# Design review: a minibinder for a pentapeptide repeat protein

The target is a pentapeptide repeat-containing protein from Cyanophyceae.

Target sequence: MGIEMTPDELWFRYADGERDFRGIELIQAENNLRGNPIELRGFDLREINLRGAYLRLADFSETDLTGADLSGAFLVEATLKRTIIRNANLQSVNLHWSSLHEADLRGANLDHMNASSAFFCGAKIDTFQYAVLAYANFQNATIPKQLICRCGNLIWRTTMSDGTIVVGPQYGDGEGR

Starting binder sequence: QSIRDETPEEIKERRAVNVLLAKLIIDLMAEVKAEGGSAANKKELKSLQNQLNIVEDLIAEADNL

Computed backbone of the complex, before any changes:
């Protein structure tokens, strides 16, 4: 794994002008319990480069990640409630068991993501393709059911934007139209 | 709701589903390979391989829980 950082260390470097945090591992502060969320709520992290970073259990709620590069990052069990992720690169991101309730993902690249068991309830999403969507929940998300069900996405018991559950197993044809 | 809350039975069910999904992807890859080596087919095979890698990782995760 890469360089280990606490939220305070990440913020001090970011505030000092650093933007390159590729491959870091976010860790708990010394006096915090393992398994508790790693607190990054409400931060300004625009344009941060977190490509390939290990961000399990990170709580980015209400954080501004506009223009961030999170491609290939591991956000397993992370919380991104009401997070601004506009125009961010999330290609091939691992969002397994993550929560993106009401997140703003407009303009973001979500292609090839692992979104298995992830929650996108109320999220603003344009489109994505070739994702893994087993048990994912898009209730009230802005992406229409037709784009979730086509575009090469893998469906198993996926809750669509209109609240219906497509049982699957189903693979979209990859045409994205 | 991001807090993971699974019983051992639910973990086994999720694993079984992911095994079936892996089989689906393998069958799809065989179909694409049978259609030949066009640029479009090679791109699709790469995307299917990525999805298979993800599903295999999910199976391994369940085995470690």
């Amino acid at each position: 794994m890469g360089i280990e950082m606490t939220p305070d260390e990440l913020w001090f470097r970011y505030a000092d002008g650093e933007r390159d945090f590729r491959g870091i591992e976010l860790i708990q502060a010394e006096n915090n319990l393992r398994g508790n969320p790693i607190e990054l709520r409400g931060f300004d992290l625009r344009e941060i480069n977190l490509r390939g970073a290990y961000l399990r259990l990170a709580d980015f709620s209400e954080t501004d990640l506009t223009g961030a590069d999170l491609s290939g990052a591991f956000l397993v069990e992370a919380t991104l409630k009401r997070t601004i992720i506009r125009n961010a690169n999330l290609q091939s991101v691992n969002l397994h068991w993550s929560s993106l309730h009401e997140a703003d993902l407009r303009g973001a690249n979500l292609d090839h993501m692992n979104a298995s068991s992830a929650f996108f309830c109320g999220a603003k999403i344009d489109t994505f393709q070739y994702a893994v969507l087993a048990y994912a929940n898009f209730q009230n998300a802005t992406i229409p059911k037709q784009l979730i069900c086509r575009c090469g996405n893998l469906i198993w018991r996926t809750t669509m934007s209109d609240g219906t559950i497509v049982v699957g197993p189903q693979y979209g044809d990859g045409e994205g139209r | 709701q991001s807090i993971r809350d699974e019983t051992p039975e639910e973990i086994k069910e999720r694993r079984a589903v992911n095994v079936l999904l892996a089989k689906l992807i393998i069958d799809l890859m065989a179909e694409v390979k049978a259609e030949g080596g066009s640029a479009a087919n090679k791109k699709e095979l790469k995307s299917l391989q990525n999805q298979l890698n993800i599903v295999e990782d999910l199976i391994a995760e369940a085995d470690n829980l």

Every structure and binding outcome described here is a computational prediction, not a measurement.

## 1. N50I

N50I improves predicted binding and enters the working design. On the binder's helix 2, N50 only grazes target H112, whereas I50 packs against it, plausibly because a branched hydrocarbon covers the ring better than a polar amide. Other binder residues gain contacts too: S47 hydrogen-bonds to target H112, V55 meets target V132, and E31 forms a salt bridge with target R177.

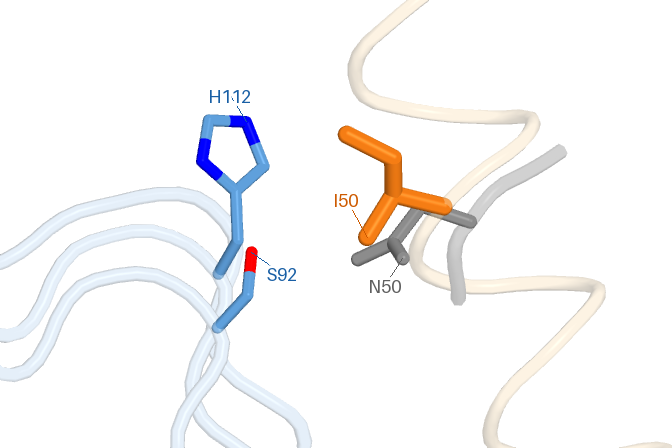
N50I beside target S92 and H112, with the old side chain in gray, the new one in orange and target residues in blue. Dashes in these pictures mark polar contacts in a single prediction; some don't hold up in repeat predictions, and the text doesn't count them.

## 2. L21K+L58R

L21K+L58R is far less likely to bind, by the model, and is dropped. In the working design, L21 on helix 1 rests on target L154 and P169, and L58 on helix 2 lies against target H96. The variant cannot be placed reliably on the target. Burying a charge at either site is probably costly, but the two effects cannot be separated.

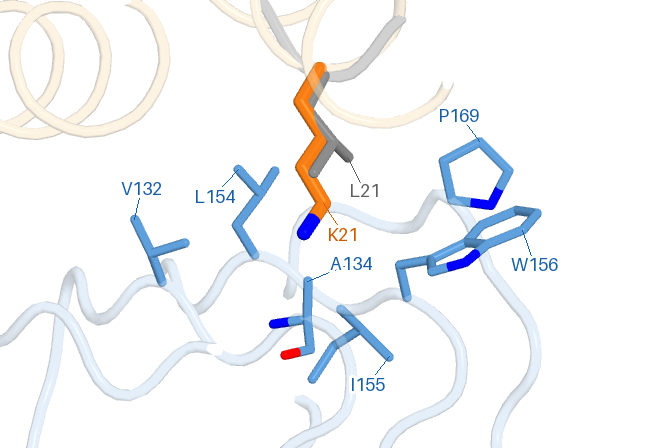
L21K, overlaid on the earlier pose, among target V132, L154, W156 and P169.

## 3. Q1D

Predicted affinity decreases with Q1D, so the binder keeps Q1. At the tip of the N-terminal loop, Q1 has no consistent partner at this stage. D1 forms a salt bridge with target K81, but binder I3 loses its packing on target W97. The new charge pair may draw the loop away from a more valuable hydrophobic contact.

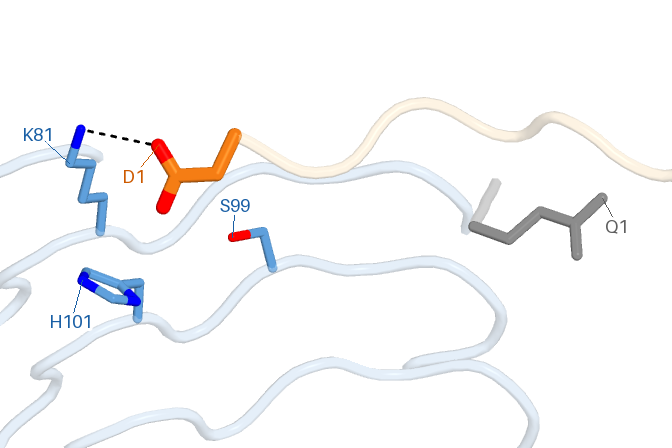
Q1D near target K81, S99 and H101, with the old binder overlaid on the new pose.

## 4. V55W

V55W makes predicted binding much weaker and is not kept. V55, on helix 2, packs against target V132, and with tryptophan there the model finds no convincing complex. The likely explanation is that an indole cannot fit the space a valine occupies.

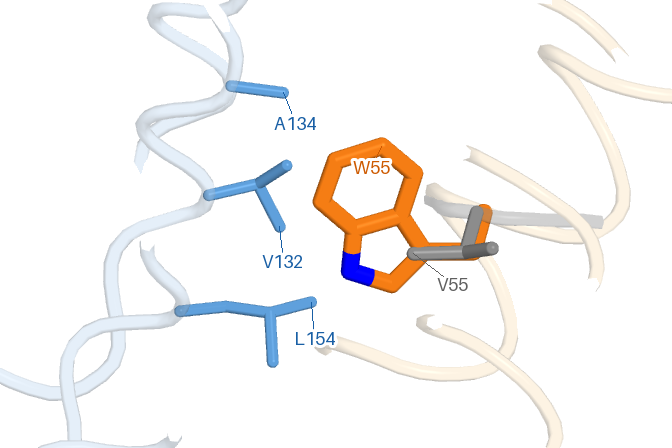
V55W, overlaid on the earlier pose, with target V132, A134 and L154.

## 5. L21V+S47L

L21V+S47L is far inferior by the score, and the working design stands. Binder L21 covers target L154 and P169, while S47 on helix 2 hydrogen-bonds to target H112 and touches Y130. The variant's placement is too uncertain to assign contacts. Valine may fall short of the hydrophobic patch, and leucine at 47 adds bulk while removing a hydroxyl; either could be responsible.

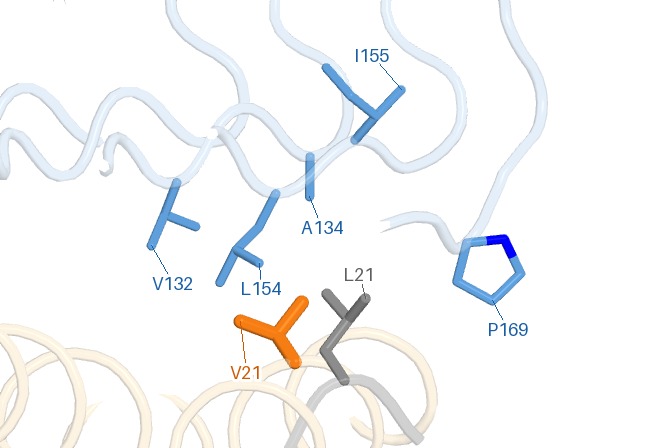
L21V with target V132, A134, L154, I155 and P169.

## 6. R4H+E6L

With R4H+E6L, predicted affinity increases greatly, and both mutations are carried forward. The contacts of these loop residues hardly change: H4 only brushes target E77, as R4 does, and L6 takes the place of E6 against target W97. Leucine plausibly suits the indole surface better than a carboxylate, though neither mutation is tested alone. Elsewhere, binder R14 gains a hydrogen bond to target S117, and binder V55 parts from target V132.

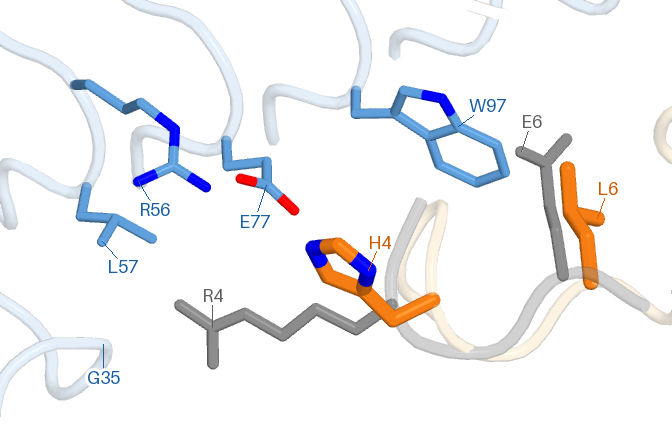
R4H+E6L with target R56, L57, E77 and W97.

## 7. R14F+L58S

R14F+L58S sharply reduces predicted binding and is set aside. On helix 1, R14 lies against target W97 and Y135 and hydrogen-bonds to S117; F14 exchanges all of this for packing on target H96. Meanwhile, binder S58 no longer holds H96 as L58 does, and binder L21 loses target P169. Both helices give up contacts, so the penalty may be shared.

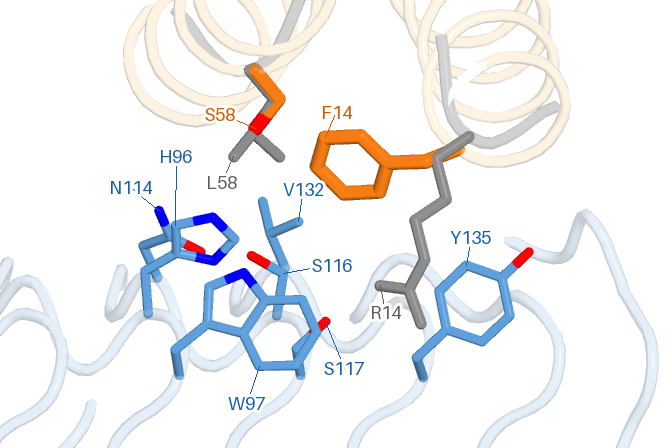
R14F+L58S among target H96, W97, S117 and Y135.

## 8. I3A+E61L

Predicted binding is essentially unchanged by I3A+E61L, and neither mutation is adopted. In the binder's loop, the smaller A3 still reaches target W97. On helix 2, the hydrogen bond from E61 to target H96 gives way to a glancing contact, while binder V55 regains target V132. Neither original side chain seems essential, although opposing effects could cancel.

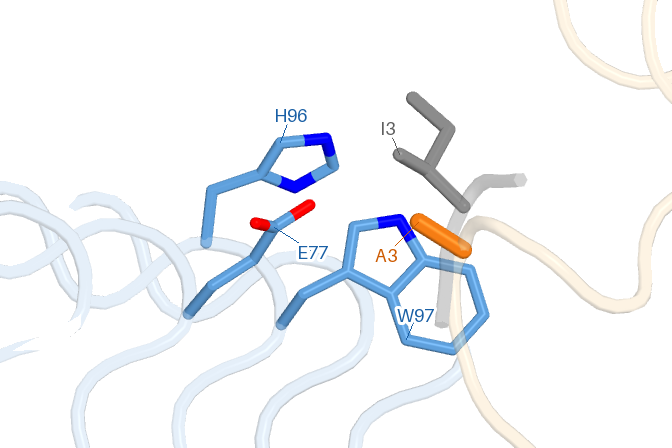
I3A beside target E77, H96 and W97.

## 9. Q51L

Q51L is about as likely to bind as the working design, by the model, so Q51 stays. From helix 2, this glutamine hydrogen-bonds to the backbone of target Y130, A131 and G152 and packs against Y130 and V132. Leucine cannot make those bonds and instead sits against target Y130, A131 and Y171. Hydrophobic packing apparently compensates for the polar network.

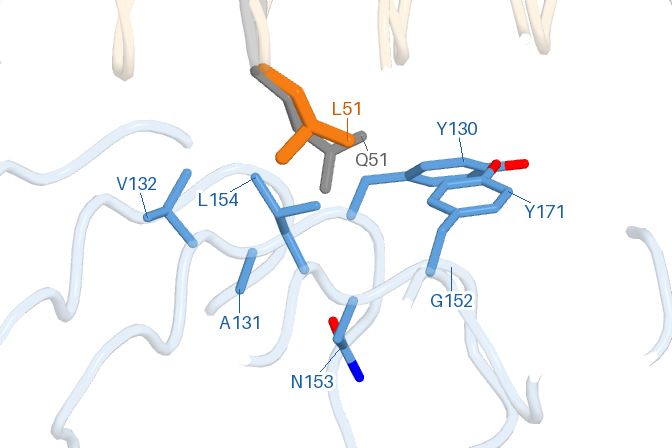
Q51L surrounded by target Y130, A131, V132, G152 and Y171.

## 10. Q1N+L6I

Q1N+L6I gives weaker predicted binding and is discarded. By now, binder loop residues Q1 and L6 both lean on target W97. The shorter N1 only skims target W97 and F119, while I6 keeps its contact. Lost reach or altered branching could loosen the fit around the indole, but the contacts do not settle which matters.

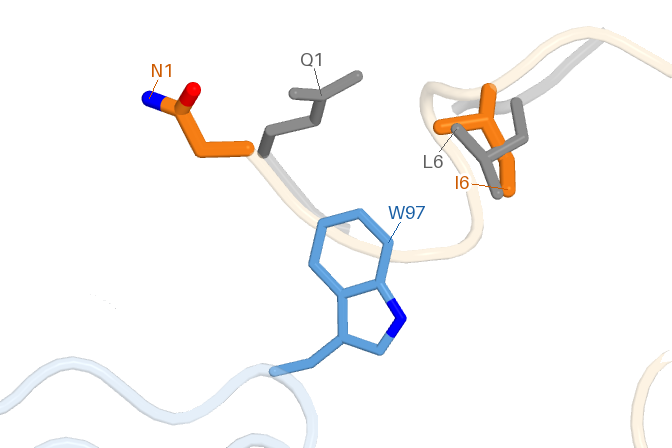
Q1N+L6I around target W97.

## 11. I25V+L28K

I25V+L28K is superior by the score and becomes the working design. Both positions are on helix 1, where V25 retains the contact with target L154. L28 packs against target Y171 and R177; K28 keeps Y171 and forms a salt bridge with target D173. Lysine seems well suited, offering a hydrocarbon stem to the ring and a charge to the acid, though its contribution is not isolated. Binder S47 and L48 also gain packing on target H112 and Y130, respectively, while binder Q51 loses target V132.

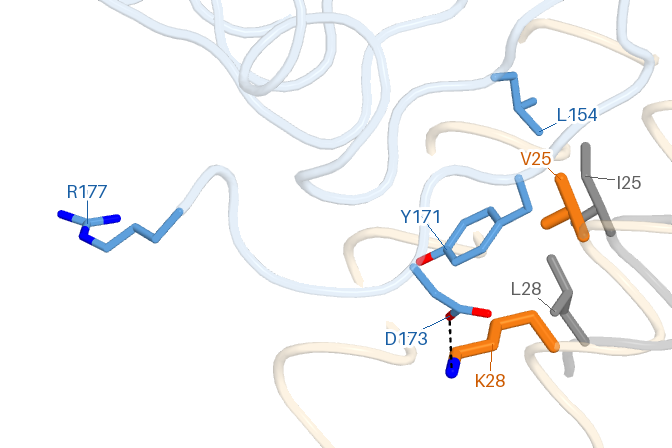
I25V+L28K with target L154, Y171, D173 and R177.

## 12. V17I

V17I leaves predicted affinity about the same and is not retained. Either side chain on helix 1 rests against target W156, so the extra carbon appears tolerated but finds no new partner. Binder Q1 slips off target W97 with no evident net cost.

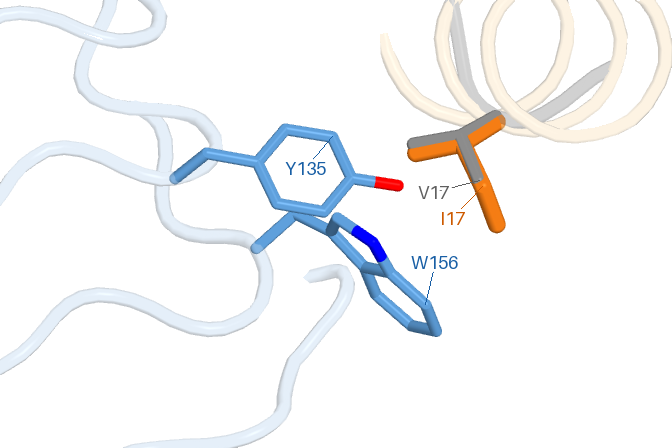
V17I next to target Y135 and W156.

## 13. I3M

By the score, I3M is level with the working design, which keeps I3. Methionine maintains the loop's packing on target W97 and extends to target E77, while binder Q1 again loses W97. Together with step 8, this suggests that position 3 accepts nonpolar side chains of varied size.

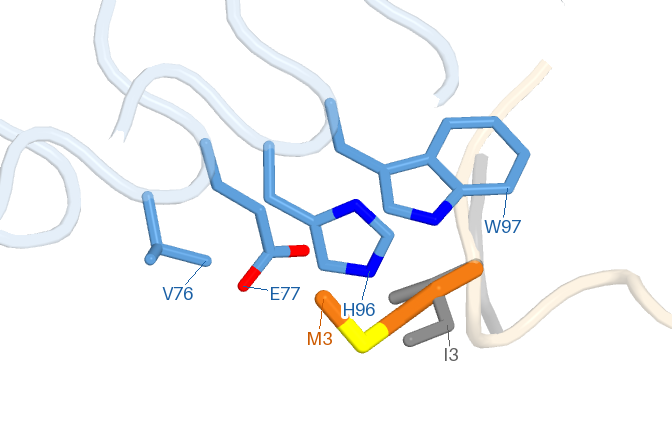
I3M with target V76, E77, H96 and W97.

## 14. R14L

Predicted binding is reduced by R14L, so R14 remains on helix 1. Leucine keeps the contact with target Y135 but loses the W97 packing and the S117 hydrogen bond. Binder Q1 also leaves W97, though that is tolerated in steps 12 and 13. Arginine's length and polar tip are therefore the likelier explanation, consistent with step 7.

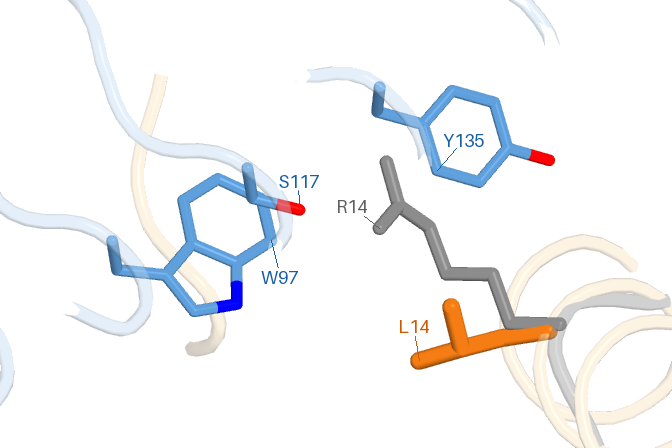
R14L beside target W97, S117 and Y135.

## 15. V25I+I54F

V25I+I54F makes no clear difference to predicted binding and is not carried forward. The restored binder I25 contacts target L154, as valine does. On helix 2, I54 packs against target N114 and V132, whereas F54 spreads over target S92, N94, M113 and N114. Binder Q51 loses target L154. The ring evidently finds room, but its new contacts may only offset those surrendered.

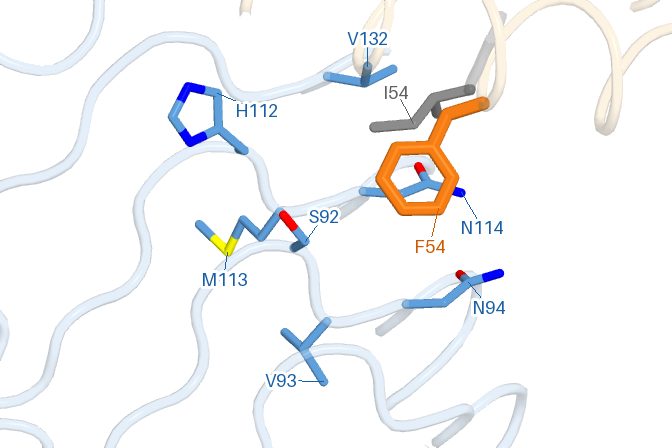
I54F among target S92, N94, M113, N114 and V132.

## The resulting design

The best design overall is that of step 11, carrying R4H+E6L+I25V+L28K+N50I. Its predicted binding is far stronger than that of the starting design, and its interface is modelled with confidence.

Final binder sequence: QSIHDLTPEEIKERRAVNVLLAKLVIDKMAEVKAEGGSAANKKELKSLQIQLNIVEDLIAEADNL

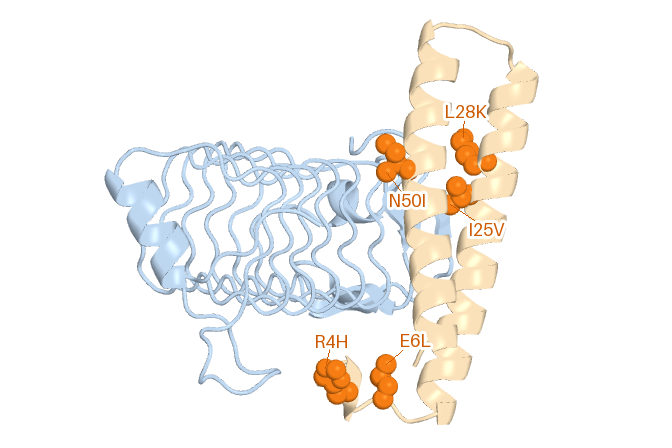
The whole final complex, with the target in pale blue, the binder in pale orange and side chains that differ from the start as orange spheres.

## What this target wants from a binder

The predictions favor an N-terminal loop gathered around target W97, with leucine at binder position 6 and a nonpolar residue at 3. Binder H4, introduced together with L6, hydrogen-bonds to target E77 in the final model.

On helix 1, they favor long, positively charged residues flanking an aliphatic stretch. Binder R14 spans target W97, Y135 and S117, and binder K28 engages target Y171 and D173. Between them, binder V17, L21, L24 and V25 cover target W156, L154 and P169, with isoleucine tolerated at 17 and 25.

On helix 2, the favored arrangement puts small, polar S47 and hydrophobic I50 against target H112, L48 against target Y130 and Y171, compact V55 against target V132, and L58 against target H96. Binder position 51 accepts glutamine or leucine, and 54 and 61 appear flexible, judging from paired mutations.

The predictions argue against tryptophan at binder position 55, hydrophobic replacements for R14, and aspartate at 1, despite its salt bridge. Q1N+L6I is also disfavored. Binder L21, S47 and L58 are best preserved: every variant that alters them has much weaker predicted binding, although none of these positions is tested alone.